User: The target is the type I-E CRISPR-associated protein Cse2/CasB from Cyanophyceae.

Target sequence: MSTIQSKTRNRLEHEIRFLQSICDRTAKDNGAKADFKRALSGEPEHIRKLYPFVLPYIGNASEWEQKQIWIPIACLSVYYPRPIREPEQQRNFGNSTRGLTTATNSEGTDRRFRALLDLALADIQSPLIALVRQMKSKGISIDYPKLIADLRQWEHADQYIQDQWARAFWGGTSTDQEEQAMGE

Starting binder: SREEEVRARARAFTRAQRSFVRRYRRAGRLTPALRREAEALRREAERFFREHGAGGSALDYFQDLLRRNQ

The two are predicted to dock like this:
């Protein structure tokens, strides 16, 4: 990623606007909330019910990106709500998964994360959803706007997103470092 | 189904990309053979993106790689 992109506009503006709209709609419409939760199954019938809510914001994205990235993450954000905001301290999914292993102290989580990093975008949804379910049970923080932005780059052949997640999980980016940065 | 065919194509393309990158890193430079493979992968990425909107970041990678190694 070039430094120019990070300086020229609000990062994650589209991701935040989309997720915030879903959050606002589902806060006042329990039917919509249920529709998003059911669509986590991935069944086409359930996903199509989301189109009135999602296409006004993501209709410009390809159907591939809508179905593999935007819609699944929106459903997760309804299933396990977290603050939707402009990131000052960007946490990727590697940070979240590290928090999960600390809370559970599970070697199985390490193996599932290794496997996740090797998956093609086509195959990532079920393992990702499974990890998020565990994160919900342990109250682990997830940055959904960042997650969308990362997954949109997942198919880059250099695998730099996977590397960034790996560095966050194994590389010493810790809660202590984040707490220290937040304190400043 | 049509969606499963697109997913299978995406998986196959991901495997081909990763095989290329591994061999490119091992070689340390873009040899004539690796350049031909990169060009073939760029063309496949263009078709996949045009047909399904998939793999745009892969297309970016190969376009940038070939530009840098003219």
């Amino acid at each position: 990623m070039s430094t120019i992109q990070s300086k020229t506009r609000n990062r994650l503006e589209h991701e935040i606007r989309f997720l915030q709209s879903i959050c606002d709609r589902t806060a006042k419409d329990n039917g919509a909330k249920a529709d998003f939760k059911r669509a986590l199954s991935g069944e086409p019938e359930h996903i199509r019910k989301l189109y009135p809510f999602v296409l006004p914001y993501i209709g410009n994205a390809s159907e591939w990106e809508q179905k593999q990235i935007w819609i699944p993450i929106a459903c997760l954000s309804v299933y396990y709500p977290r603050p939707i905001r402009e990131p000052e301290q960007q946490r990727n999914f590697g940070n979240s998964t590290r928090g999960l292993t600390t809370a559970t102290n599970s070697e199985g989580t390490d193996r599932r994360f290794r496997a996740l990093l090797d998956l093609a975008l086509a195959d990532i949804q079920s393992p990702l959803i499974a990890l998020v379910r565990q994160m919900k049970s342990k109250g682990i923080s997830i940055d959904y706007p960042k997650l969308i932005a990362d997954l949109r780059q997942w198919e880059h052949a250099d695998q730099y997103i996977q590397d960034q997640w790996a560095r966050a999980f194994w590389g010493g980016t810790s809660t202590d470092q984040e707490e220290q940065a937040m304190g400043e | 189904s049509r969606e499963e065919e697109v997913r299978a194509r995406a998986r196959a393309f991901t495997r081909a990309q990763r095989s290329f990158v591994r061999r490119y890193r091992r070689a340390g430079r873009l040899t004539p053979a690796l350049r031909r493979e990169a060009e073939a992968l760029r063309r496949e990425a263009e078709r996949f993106f045009r047909e399904h909107g998939a793999g745009g970041s892969a297309l970016d990678y190969f376009q940038d790689l070939l530009r840098r190694n003219q």

Reply: Every structure here, and every gain or loss in binding, is a computational estimate rather than a measurement.

User: Should I expect E to Q at position 3, R to V at 7 and A to F at 54 to boost binding?

Reply: No, expect a steep decline from the starting binder, our reference. There, binder E3 forms a salt bridge with target K67, R7 hydrogen-bonds to target Q68 and the A122 backbone, and A54 rests on target W64. The variant has no reliable placement, so its contacts are unknown.

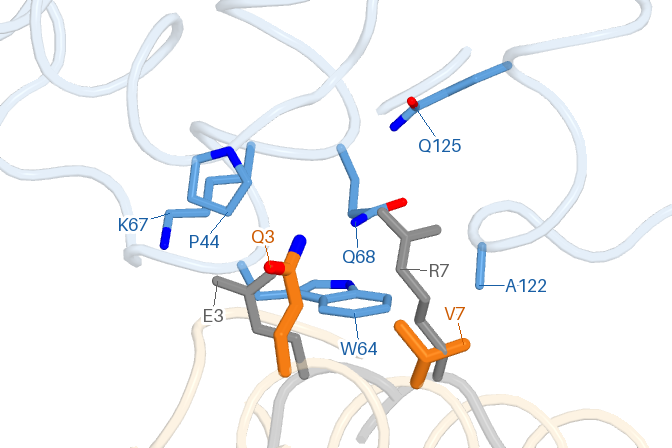
E to Q at 3 and R to V at 7, with old side chains gray, new ones orange and target residues, including K67, Q68 and A122, blue. Each close-up shows one of several predicted models, with close polar atoms joined by dashes; the description keeps to bonds found in a majority of the models.

User: Is R to H at position 7, G to S at 53 and A to V at 58 an improvement over the reference?

Reply: No, it's a large predicted step backward, with no dependable binding mode. Besides R7, it replaces G53, whose backbone bonds to target S62, and A58, which grazes target E155 and H156. Crowding is one possible cause.

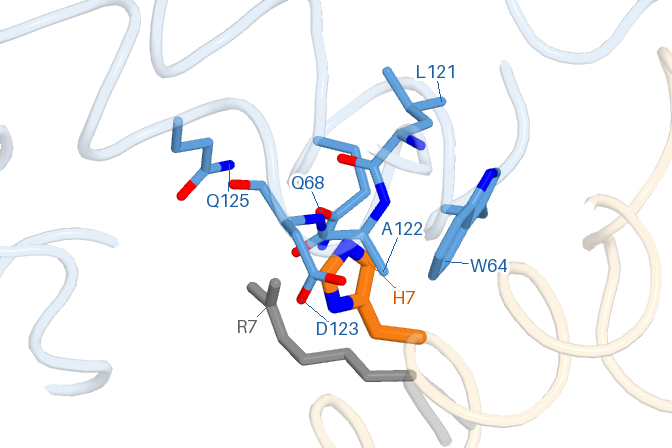
R to H at 7, overlaid on the reference pose beside target Q68 and A122.

User: Is the variant with R to K at position 7, Y to W at 61 and F to D at 62 predicted to bind more strongly?

Reply: No, it appears to bind far more weakly, and its position is uncertain. In the reference, binder Y61 lies across target H156, A157 and D158, while F62 covers A157. Aspartate probably suits that nonpolar contact poorly.

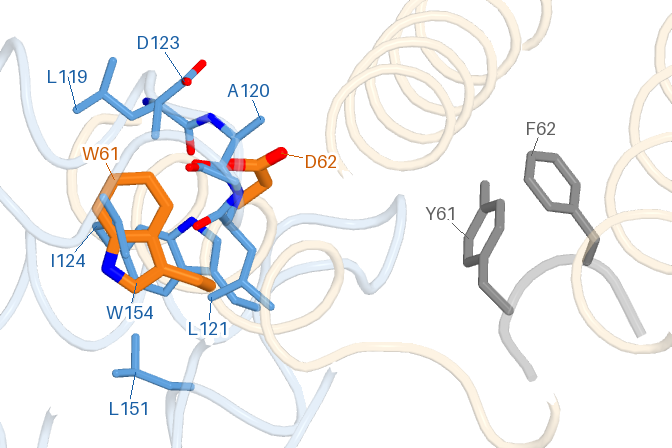
Y to W at 61 and F to D at 62, overlaid on the reference pose, with target residues including A120 and W154.

User: Does binding get worse or better with R to D at position 7, F to L at 48 and G to M at 55?

Reply: Better, by prediction, so this becomes the reference. Binder D7 still bonds to target Q68 and touches A122, without the backbone bond. M55 trades glycine's backbone bond to target E155 for packing against it, which may help. Binder position 48 makes no lasting contact, and R18 loses its bond to target Q159.

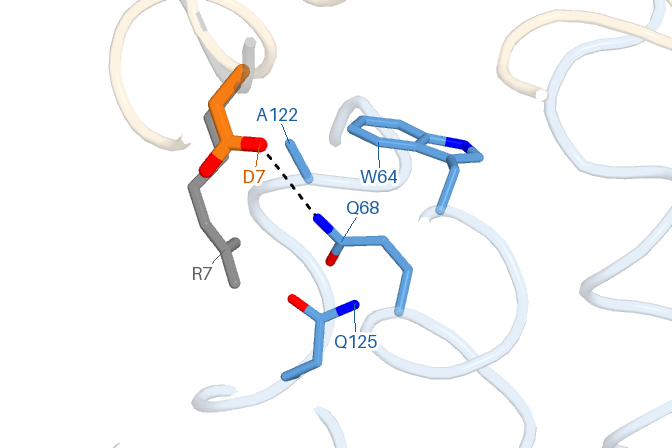
R to D at 7, with target W64, Q68 and A122.

User: So if I introduce E to D at position 3, V to L at 6 and A to V at 54, does binding go down?

Reply: Yes, predicted binding drops sharply. Binder position 3 still skims target K67, and positions 6 and 54 still meet target W64. Contacts even appear elsewhere, including a bond from binder D7 to W64, so they don't explain the drop.

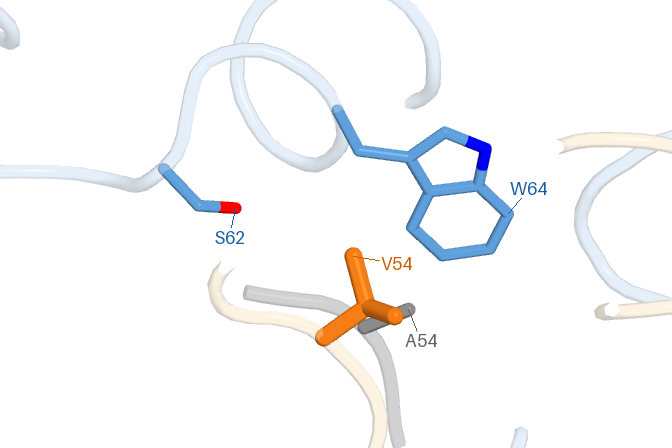
A to V at 54, with target S62 and W64.

User: Tell me plainly whether R to T at position 18, V to E at 21 and S to N at 57 help or harm binding.

Reply: They harm it badly in the prediction, leaving no trustworthy arrangement. Binder R18 and S57 normally bond to the target backbone at D118 and H156, respectively, and V21 sits on target A157. Threonine may lack arginine's reach, and glutamate may be repelled by nearby target D158.

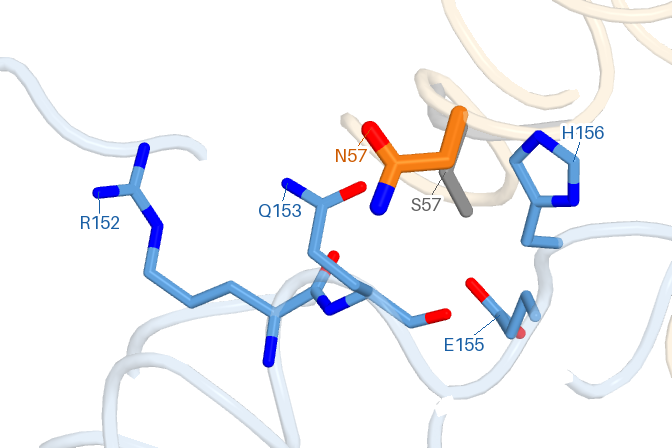
S to N at 57, overlaid on the reference pose near target Q153 and H156.

User: Should I expect a boost from D to L at position 7, R to A at 25 and S to A at 57?

Reply: No, expect a large decline, with no convincing docking. The new side chains cannot form the polar links from binder D7 to target Q68, R25 to target D158, or S57 to the target H156 backbone, which plausibly accounts for it.

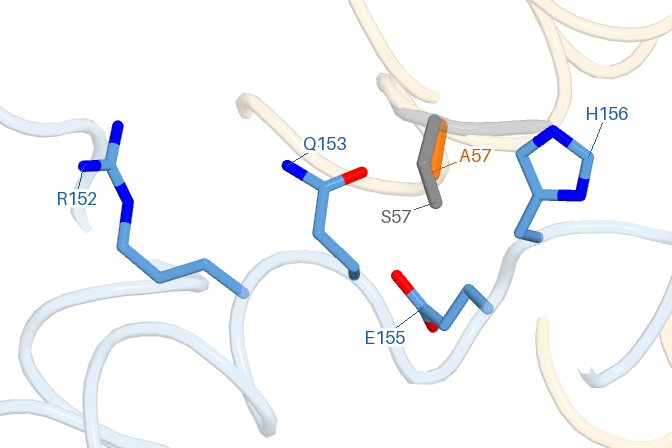
S to A at 57, overlaid on the reference pose near target Q153 and H156.

User: Does E to R at position 3, V to L at 21 and R to S at 36 improve on the reference?

Reply: No, it's a major computed setback, and the placement is unreliable. Binder E3 lies near target K67, which could repel arginine, and leucine may fit target A157 less well than V21. Binder R36 has no stable contact to lose.

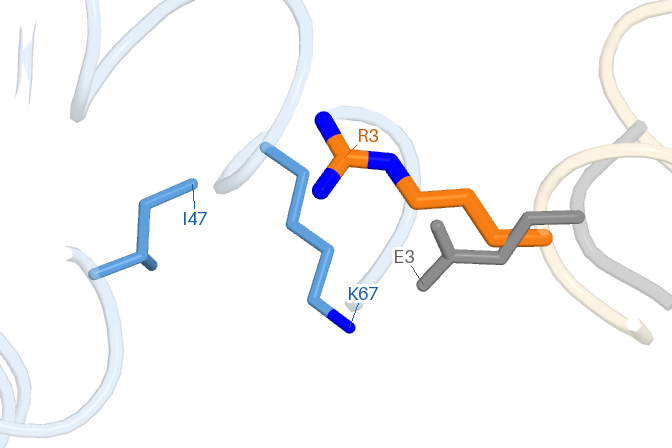
E to R at 3, with target I47 and K67.

User: Is V to I at position 6, D to A at 7 and R to A at 36 predicted to strengthen binding?

Reply: Yes, predicted binding is stronger, making this the reference. Binder I6 keeps valine's contact with target W64, perhaps covering the ring better. A7 gives up the bond to target Q68 and only brushes W64 and A122, so that bond looks dispensable. Binder position 36 stays off the interface.

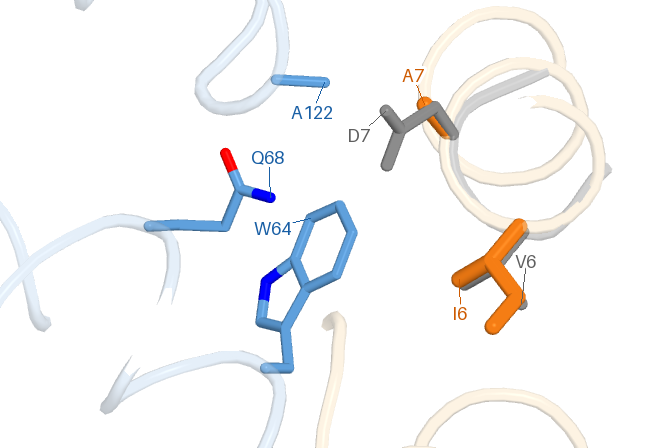
V to I at 6 and D to A at 7, with target W64, Q68 and A122.

User: Is binding worse or better with T to S at position 14, H to M at 52 and M to F at 55?

Reply: Much worse, the prediction says. Binder S14 keeps target A120 and adds a bond to E155, and M52 settles on target W64, which histidine only grazes. However, F55 touches target E155 without the backbone bond M55 now makes, and binder S57 loses target Q153. The ring may displace the loop.

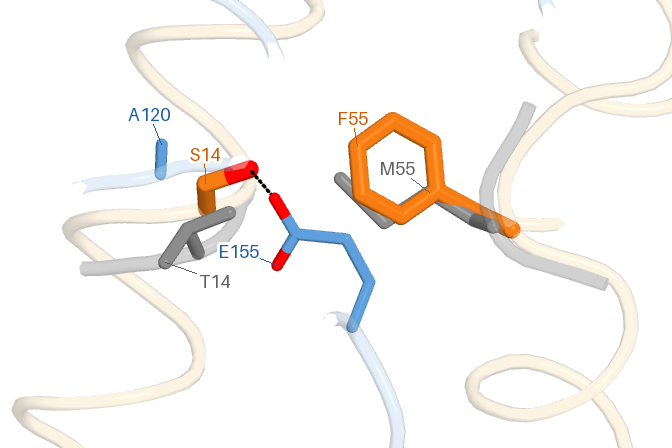
T to S at 14 and M to F at 55, with target A120 and E155.

User: If I introduce E to R at position 5, F to M at 13 and D to E at 64, does binding go down?

Reply: No, it's predicted to go up, and this becomes the reference. None of these binder positions holds a steady target contact before or after, so the contacts leave the gain unexplained.

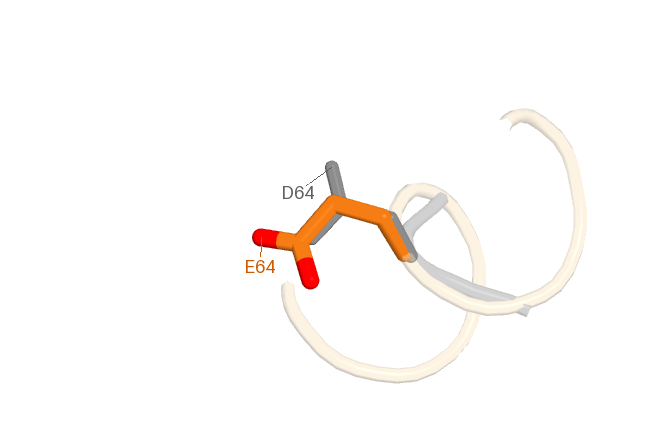
D to E at binder position 64, with no target residue close enough to draw.

User: Plainly, do E to A at position 4, I to A at 6 and A to R at 7 help or harm?

Reply: They harm predicted binding greatly, and no clear binding mode emerges. Shrinking binder I6 probably uncovers target W64, while arginine adds bulk beside target A122. Binder E4 has no regular partner on the target.

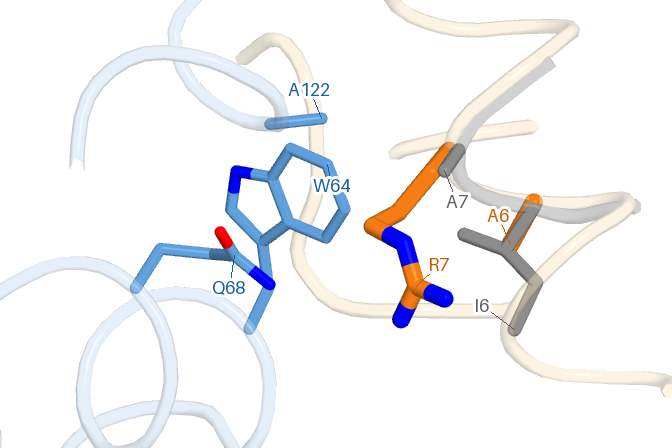
I to A at 6 and A to R at 7, overlaid on the reference pose near target W64 and A122.

User: Should I expect T to Y at position 14, H to S at 52 and M to F at 55 to boost binding?

Reply: No, expect a decline. Binder T14 rests on target A120, whereas Y14 also reaches L119, W154, Q159 and Q162. Binder position 52 remains peripheral, and F55 keeps its hold on target E155. Binder R18 swaps its bond to target Q159 for a salt bridge with D118, and S57 loses target Q153. More contacts need not mean a better fit.

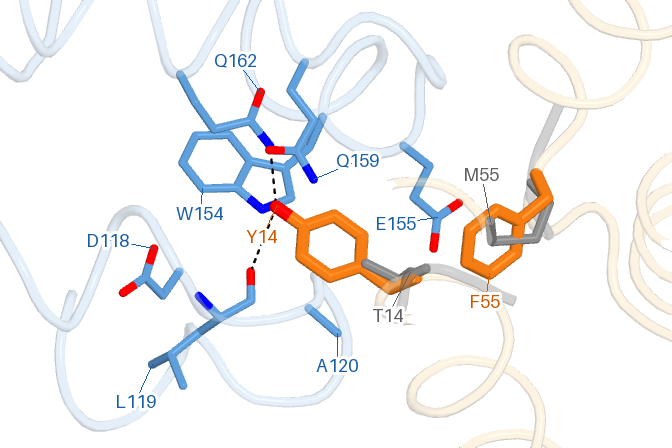
T to Y at 14 and M to F at 55, with target L119, W154, E155 and Q159.

User: Is A to R at position 7, A to R at 8 and M to Y at 55 an improvement?

Reply: No, it's a predicted step backward. Binder R7 meets target A122 more fully than alanine, position 8 stays out of contact, and Y55 preserves methionine's interactions with target E155. Binder S57 again loses target Q153, possibly because of the ring at 55.

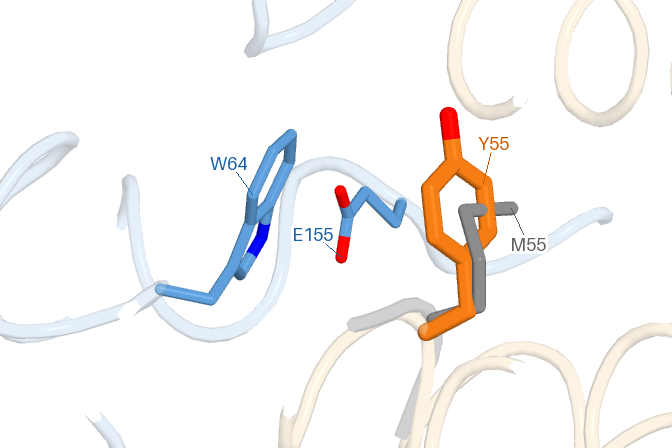
M to Y at 55, with target W64 and E155.

User: Is the variant with Q to Y at position 17, M to Y at 55 and Q to R at 63 predicted to bind more strongly?

Reply: No, it appears far weaker. Binder Y17 keeps glutamine's contacts with target E155 and A157 and adds packing on E155. Y55 also holds E155, and binder position 63 remains uninvolved. But the binder's third helix seems to loosen: S57, Y61 and F62 lose target Q153, H156 and A157, respectively.

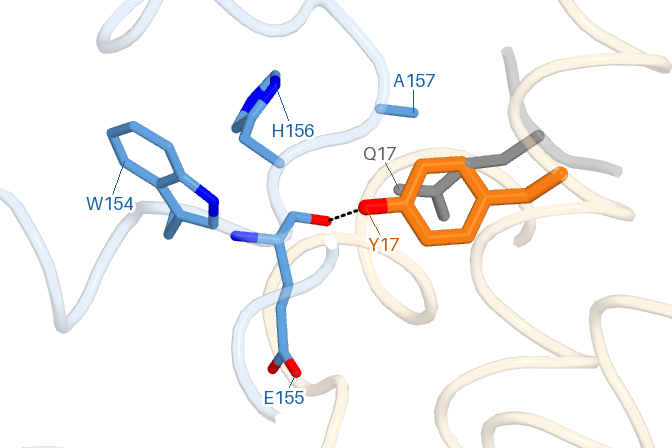
Q to Y at 17, with target E155, H156 and A157.

User: Does binding get worse or better with R to M at position 11, G to L at 53 and A to E at 58?

Reply: Far worse is the prediction, with no settled placement. Methionine cannot replace binder R11's salt bridge to target D123. Leucine may strain the loop beside target S62 and W64, and glutamate would put like charge near target E155.

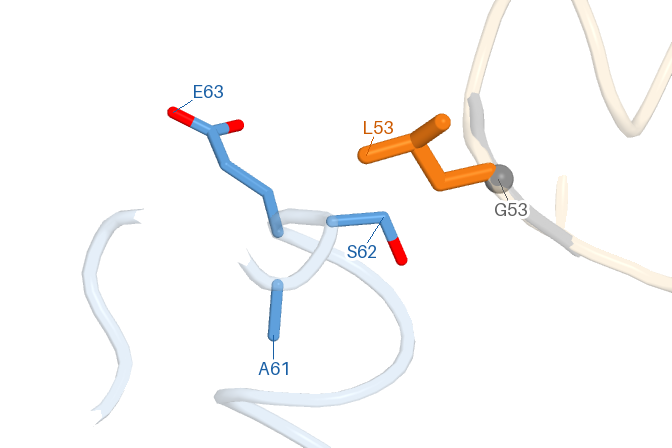
G to L at 53, overlaid on the reference pose beside target A61, S62 and E63.

User: So with I to L at position 6, T to I at 14 and Q to T at 17, does binding go down?

Reply: Yes, computed binding falls steeply. Binder L6 still meets target W64, and I14 touches target E155 as well as A120. T17 retains target A157 but loses the E155 backbone bond, and binder F62 comes off A157. Those losses may contribute.

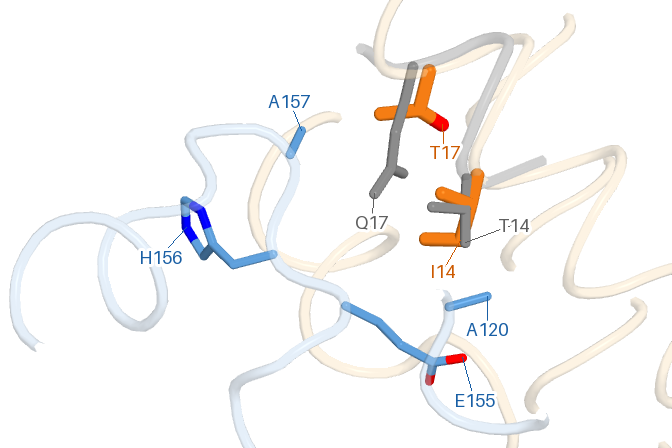
T to I at 14 and Q to T at 17, with target A120, E155 and A157.

User: Tell me whether E to N at position 3, R to W at 25 and G to N at 53 help or harm.

Reply: Expect severe harm, with no credible bound arrangement. Removing the salt bridges from binder E3 to target K67 and R25 to target D158 is a likely cause, though losing the flexible glycine near target S62 could matter too.

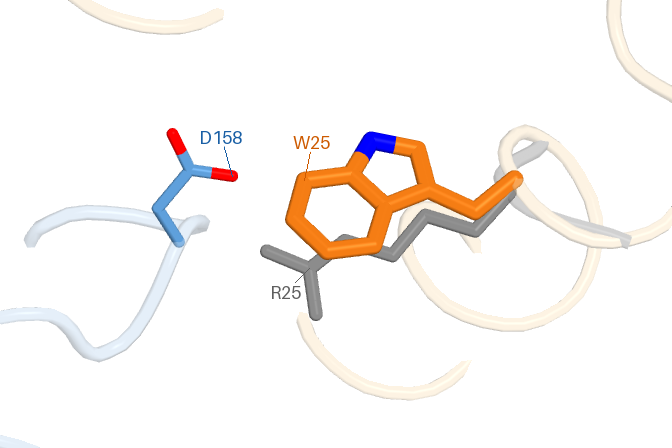
R to W at 25, overlaid on the reference pose beside target D158.

User: Which design comes out best, and what does this target want?

Reply: The best is: SREERIAARARAMTRAQRSFVRRYRRAGRLTPALRAEAEALRREAERLFREHGAMGSALDYFQELLRRNQ

It carries R5, I6, A7, M13, A36, L48, M55 and E64, and is predicted to bind far better than the start, with a confidently modelled interface. The changes come in groups, so none earns individual credit.

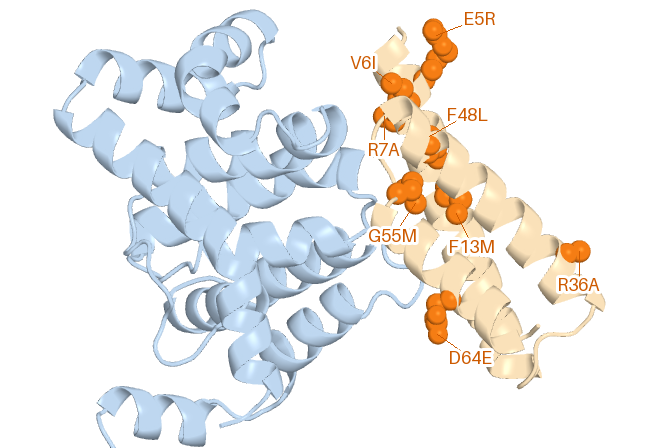
The whole final complex, with the target pale blue, the binder pale orange and side chains that differ from the start as orange spheres.

The predictions favor nonpolar cover at two patches: binder I6, A10 and A54 on target W64, and binder V21, Y61 and F62 around target A157. They favor keeping complementary charges, with binder E3, R11 and R25 facing target K67, D123 and D158. Polar binder Q17, R18 and S57 bond to the target backbone at E155, D118 and H156. Compact T14 sits on target A120, flexible M55 lies against target E155, and alanine suffices at binder position 7.

They disfavor variants that remove those charge pairs or backbone bonds, put acidic side chains near target E155 to D158, replace binder G53, or use leucine or alanine at 6. Aromatic rings at binder position 55 also look best avoided: every such variant loses the contact between binder S57 and target Q153 and is predicted to bind more weakly.